The target is a minor capsid protein.

Target sequence: MSLDFLDSVMDAIENNVDLKDMKLRTAILKPESIALLLTPNNDKQGYQDGSYERSFSFNLNASSKQEMKVIDVLNAISAYFDNAEIDSIQSQNGSFVLEDKETTSVTNIVSVSDDGTFIYSAGFKIKLYIESEEK

Starting nanobody, numbered sequentially along the chain: QVQLVESGGGLVQAGGSLRLSCAASGSIDSILLNGWYRQAPGKQRDFLAVIPLLQPTEYADSVKGRFTISRDNAKNTAYLQMNSLKVEDTAVYYCAALINNGGQLFYWGQGTQVTVSS

The two are predicted to dock like this:
């Protein structure tokens, strides 16, 4: 069973935050988009029944020629992520239970390209409980 | 202090192949994402392909099946293999990378010209 946490997180954001017509995507970074990019994380703890907890870290990288739009959207996402109830983000295929979430870095500038496109980033971490595949 | 340098561009006949390279140098802890983009004269820079460190590779529909992105993490180098080239593939090709070196910054290469003749 594939972990569907990326889809669950992206759906929660899209359903609860005004993205000001920016498109939320998994990796593609282009104007008027927000790219979710996984970053390295080694945190994993197993249990005797084959279940385990695992953390995933990721950034949202937002790009637009409108600097304040990018900042406002990322700040709104961070505010949502900090305040949302844990049980409001659920797997659709039963592959995980969300145990914890946090914003790990404030919205910060990543680049300004020659054509005036701004990229800002905010960082996040989630902790998942994952049951044994043998059930 | 990080630089991206593209190479491998040039003139090729339609139906031909080229392989572009993008070497990253400087202070690099990790490369979280490599990407390739192109810009034809008078047009916006278009996304072609991206290979994240921890996520599946993604391609633009216009190049899927003809172009292959890859990366060699030991050399901090990304590649774009371009097969079955068409005249409409003529553009300046840019590599890009999101690089962690104490903080995350997004870098562009200088661009390399690809010209496909009929």
């Amino acid at each position: 069973m594939s972990l569907d946490f990326l889809d669950s997180v992206m759906d929660a954001i899209e359903n609860n935050v005004d993205l000001k017509d920016m498109k939320l995507r998994t990796a593609i970074l282009k104007p008027e988009s927000i790219a979710l990019l996984l970053t390295p994380n080694n945190d994993k703890q197993g249990y005797q029944d084959g279940s385990y907890e695992r953390s995933f870290s990721f950034n949202l990288n937002a790009s637009s020629k409108q600097e304040m739009k990018v900042i406002d959207v990322l700040n709104a996402i961070s505010a949502y992520f900090d305040n949302a109830e844990i049980d409001s983000i659920q797997s659709q295929n039963g592959s995980f239970v969300l145990e914890d979430k946090e914003t790990t870095s404030v919205t910060n500038i990543v680049s300004v390209s020659d054509d005036g496109t701004f990229i800002y980033s905010a960082g996040f971490k989630i902790k998942l409980y994952i049951e044994s595949e043998e059930k | 202090q990080v630089q991206l340098v593209e190479s491998g561009g040039g003139l090729v006949q339609a139906g031909g192949s080229l392989r572009l390279s993008c070497a990253a140098s400087g202070s690099i802890d990790s490369i979280l994402l490599n990407g390739w983009y192109r810009q034809a004269p008078g047009k916006q820079r278009d996304f072609l392909a991206v290979i994240p460190l921890l996520q599946p590779t993604e391609y633009a529909d216009s190049v899927k099946g003809r172009f292959t992105i890859s990366r060699d993490n030991a050399k901090n180098t990304a590649y774009l293999q371009m097969n079955s080239l068409k005249v409409e593939d003529t553009a300046v090709y840019y590599c890009a990378a999101l690089i962690n070196n104490g903080g995350q910054l997004f870098y562009w290469g200088q661009g390399t010209q690809v010209t496909v003749s009929s």

All structures here are models, and whether a change strengthens, weakens or maintains binding comes from computation, not measurement.

The first candidate carries L33->R in CDR1 and L98->S in CDR3, and is a far poorer predicted binder than the starting design, our initial reference. Both leucines pack against target L37, and the variant has no reliable pose. Charged and polar groups probably suit that greasy side chain badly, though the two effects cannot be separated.

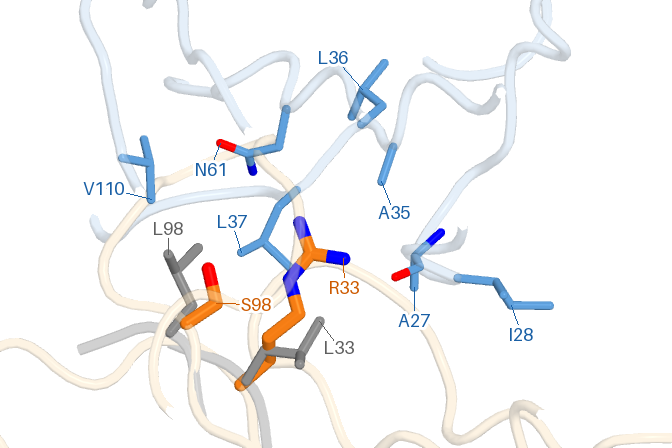
L33->R and L98->S laid onto the reference pose near target A27, L37 and N61, with old side chains gray, new ones orange and target residues blue. In every panel, a dashed line is a polar contact in that particular model; the text goes by what most predictions agree on, which may be fewer bonds.

Pairing L54->Y in CDR2 with F106->W in CDR3 is computed to be strongly unfavorable. In the reference, L54 lies along target L38, T39 and P40, while F106 rests on target L29 and I119. The variant cannot be placed confidently, perhaps because one or both larger rings do not fit.

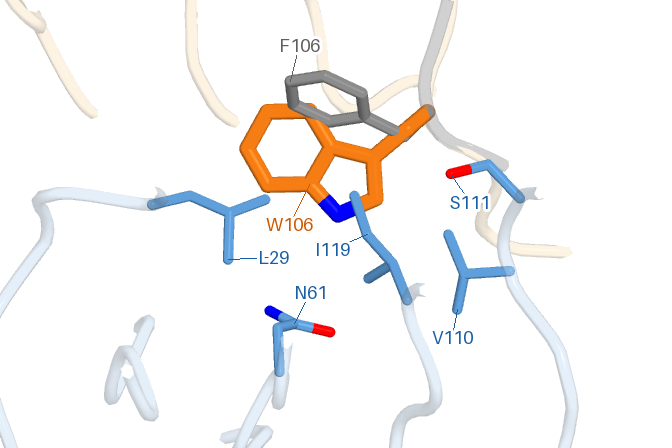
F106->W laid onto the reference pose, with target L29, V110 and I119.

L33->F on its own gives a poorer predicted binder. The leucine's contact with target L37 gives way to an uncertain binding mode. Since phenylalanine is also hydrophobic, I infer that size or shape matters here.

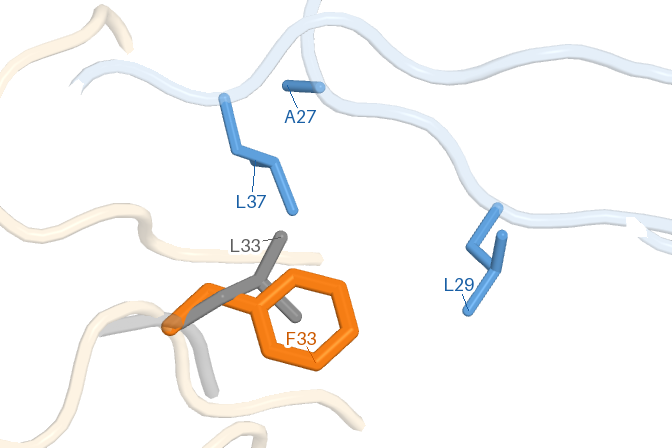
L33->F with target A27, L29 and L37.

Next come V50->Y in CDR2 and L105->I in CDR3, together computed to be highly unfavorable. V50 sits against target A27, whereas L105 only grazes target V110. Tyrosine may crowd the valine's spot, but without a dependable pose or single replacements, that remains a guess.

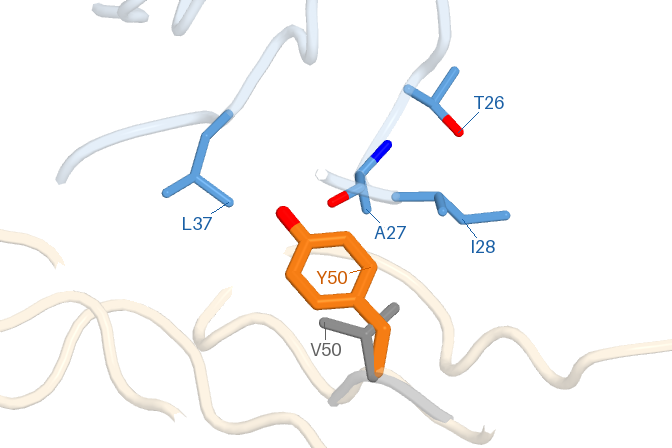
V50->Y laid onto the reference pose, with target T26, A27 and I28.

With F106->L, the candidate is a better predicted binder and becomes the reference. The leucine packs against target S111 instead of L29 and I119, and binder L32 in CDR1 picks up target L37. A gain in another loop suggests that the nanobody settles slightly differently.

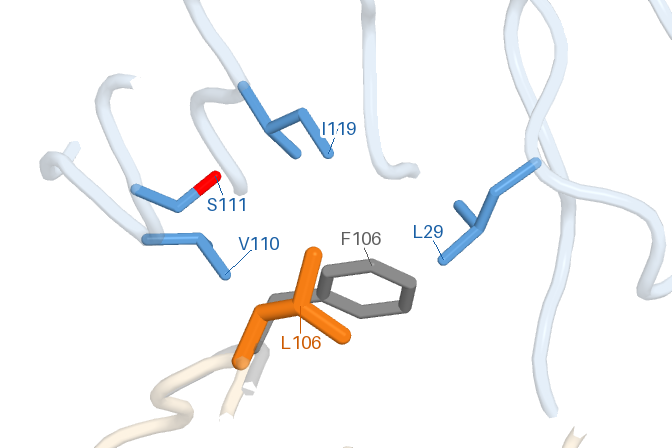
F106->L with target L29, S111 and I119.

L54->H is computed to be very unfavorable. The leucine covers target L38 through P40, and with histidine no convincing complex emerges. A rigid, polar ring is plausibly a poor match for the nonpolar surfaces along that stretch.

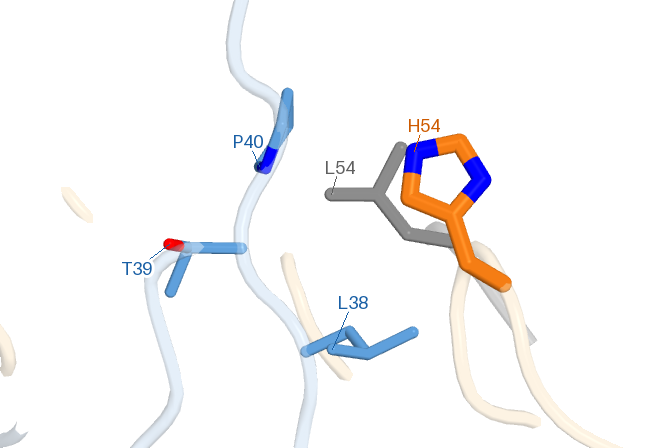
L54->H with target L38, T39 and P40.

Combining L33->M with Q55->F in CDR2 makes a much poorer predicted binder. In the reference, L33 touches target A27 and L37, and Q55 hydrogen-bonds to the backbone of target L36 and L38 while packing against L37 and L38. The variant's pose is unresolved. A phenylalanine side chain cannot make those bonds, a likely cost, although methionine may contribute too.

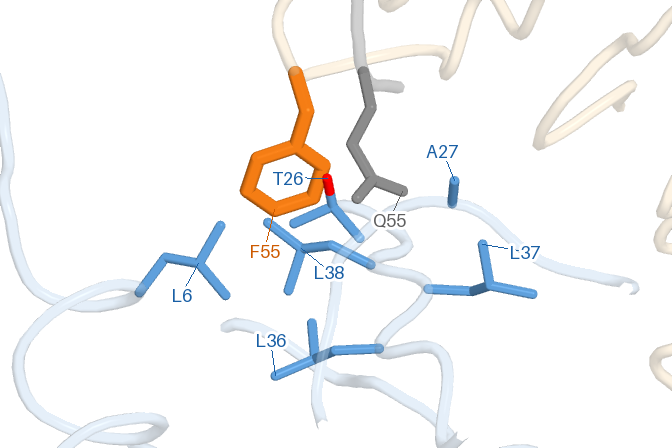
Q55->F with target L36, L37 and L38.

The neighboring CDR2 replacements L53->G and L54->F are computed to be heavily unfavorable. F54 keeps the leucine's contacts with target L38 through P40, but G53 loses target P40. Farther away, binder L32, L105 and L106 let go of target L37, V110 and S111, respectively. A looser loop or a bulkier ring could be shifting the whole nanobody.

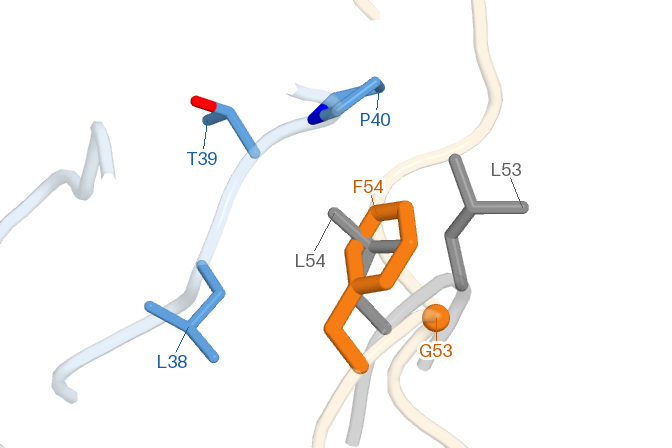
L53->G and L54->F with target L38, T39 and P40.

A candidate with L33->H and L106->P is a far poorer predicted binder. The original leucines contact target A27 and L37 from position 33 and target S111 from 106, and the variant finds no trustworthy pose. Histidine brings polarity to a nonpolar patch, and proline constrains the backbone and removes its amide hydrogen. Either could be responsible.

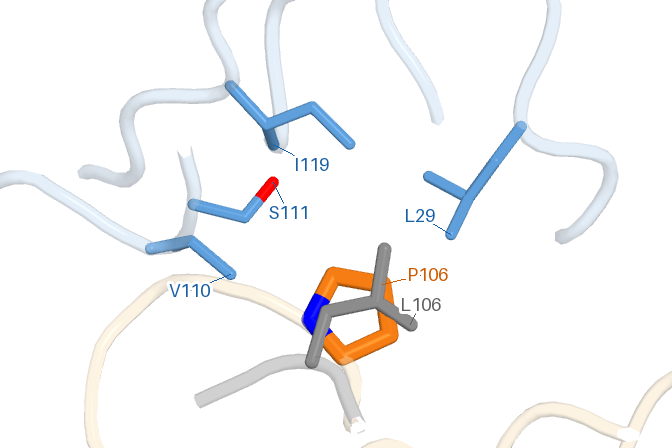
L106->P laid onto the reference pose, with target L29, V110 and S111.

L105->G is computed to be favorable, and this candidate, which keeps L106, is the new reference. The leucine packed against target V110, which glycine hardly reaches, so the contacts do not explain the gain. Glycine may let CDR3 adopt a more comfortable backbone conformation.

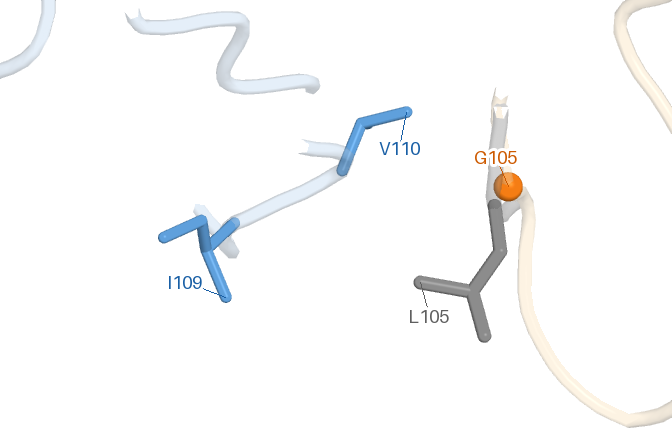
L105->G with target I109 and V110.

Introducing L98->F yields a poorer predicted binder. The ring retains the leucine's contact with target L29 and adds target L37 and N61, while binder L106 now packs against L29 too. However, binder Q104 in CDR3 loses its hydrogen bond to target S121. In this setting, the extra packing apparently fails to pay for the rearrangement.

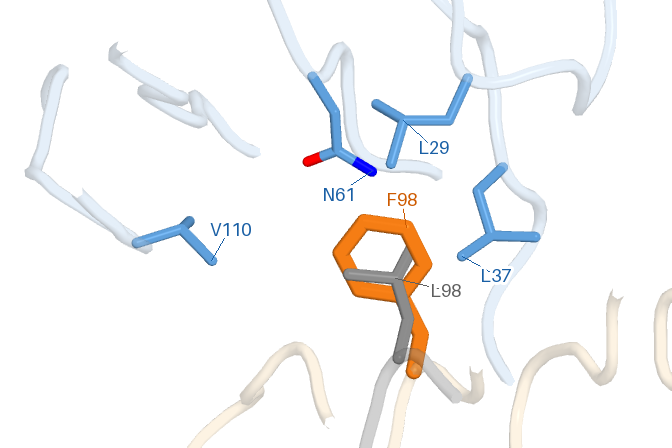
L98->F with target L29, L37 and N61.

The small replacement L106->V is computed to be markedly unfavorable. L106 only brushes target L29, V110, S111 and I119 in the current reference, and valine packs more definitely on L29 and S111. Yet binder L32 loses target L37, L33 loses target A27, and L98 loses target L29. The shorter, beta-branched side chain may gain its contacts by pulling both loops out of position.

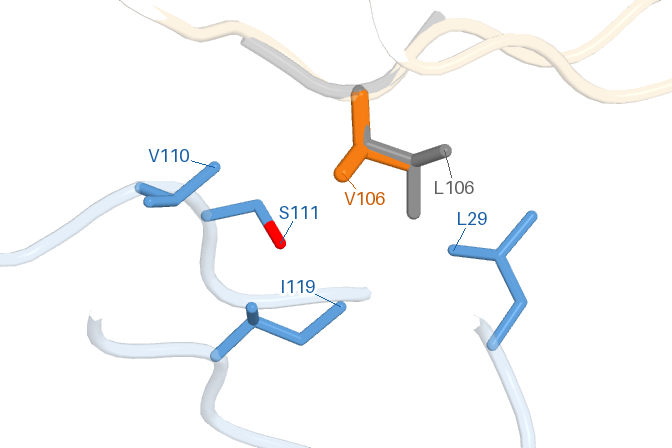
L106->V with target L29, V110, S111 and I119.

Together, L32->Y and L106->Y give a much poorer predicted binder. Y32 keeps target T39 but trades L37 for P40, and Y106 packs on target L29, V110 and I119, which leucine only skimmed. Binder L98 loses target L29, and binder Q104 exchanges its hydrogen bond to target N61 for one to N59. The lost packing may matter, but neither tyrosine can be singled out.

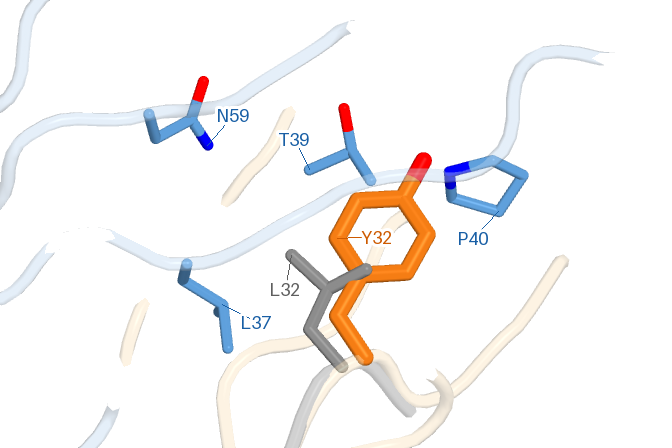
L32->Y with target L37, T39 and P40.

L32->F with P52->S in CDR2 is computed to be severely unfavorable. L32 packs against target L37 and T39, while P52 makes only glancing contact with target A27 and L37. No credible pose results. The ring may be too bulky, or the proline may be needed to hold CDR2 in shape.

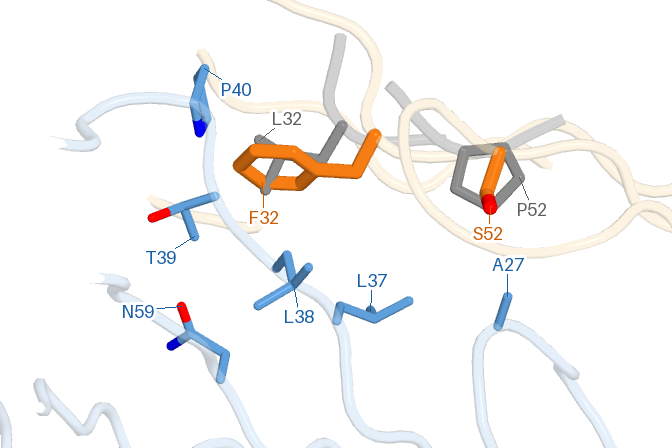
L32->F and P52->S with target A27, L37 and T39.

The candidate joining L98->F and L106->Y is a better predicted binder and takes over as the reference. F98 leaves target L29 for L37, N59, N61 and V110. Y106 covers target L29, V110 and I119, and its backbone hydrogen-bonds to that of V110. Binder Q104 bonds to target N59 in place of N61 and S121, and binder L32 loses target L37. Since F98 alone was unfavorable, Y106 makes the difference in this background. It was never tried alone and fared badly with Y32, so I suspect the rings cooperate, F98 covering L37 while Y106 takes over L29.

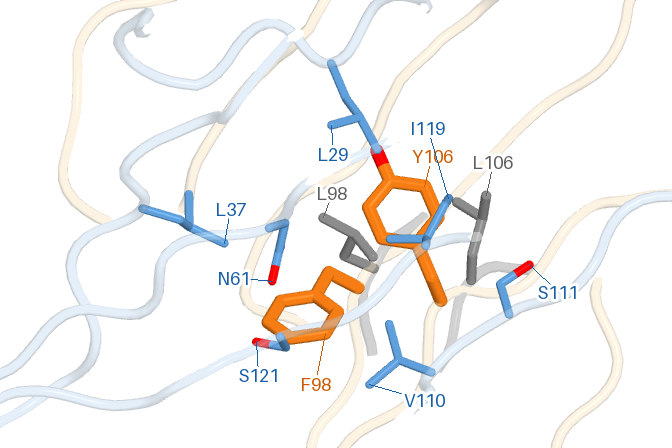
L98->F and L106->Y with target L29, L37, N61, V110 and I119.

This is the best design overall, differing from the start by L98->F, L105->G and F106->Y. It is a far better predicted binder than the starting nanobody, with a confidently modelled interface.

Final sequence: QVQLVESGGGLVQAGGSLRLSCAASGSIDSILLNGWYRQAPGKQRDFLAVIPLLQPTEYADSVKGRFTISRDNAKNTAYLQMNSLKVEDTAVYYCAAFINNGGQGYYWGQGTQVTVSS

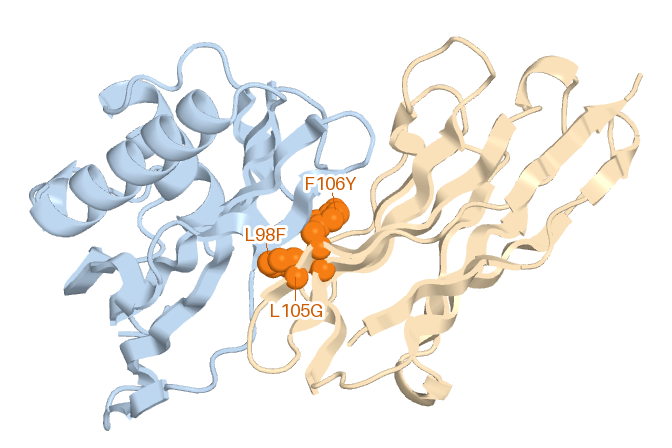
The final complex, with the target pale blue, the binder pale orange and the changed side chains as orange spheres.

For this target, the predictions favor hydrophobic cover over L29, L37, V110 and I119, supported by hydrogen bonds to exposed backbone. In CDR3, that means F98 and Y106 together, glycine at 105, and a polar Q104 reaching target N59. In CDR1 and CDR2, they favor keeping leucine at 33 against target L37, at 32 against target T39, and at 54 along target L38 through P40, with Q55 bonding to the backbone of target L36 and L38.

The best model also uses binder residues that were never varied: Y37 bonds to the backbone of target L29, F47 packs on target I28 and K30, and E58 bonds to target T26 and packs on I28.

The predictions argue against phenylalanine at binder position 33, histidine at 54, valine at 106, and F98 alongside L106. Other rings or polar groups in CDR1 and CDR2 also look risky, though they were tried only in pairs. Added local packing is not enough, since several candidates gain it while losing contacts elsewhere and are poorer predicted binders.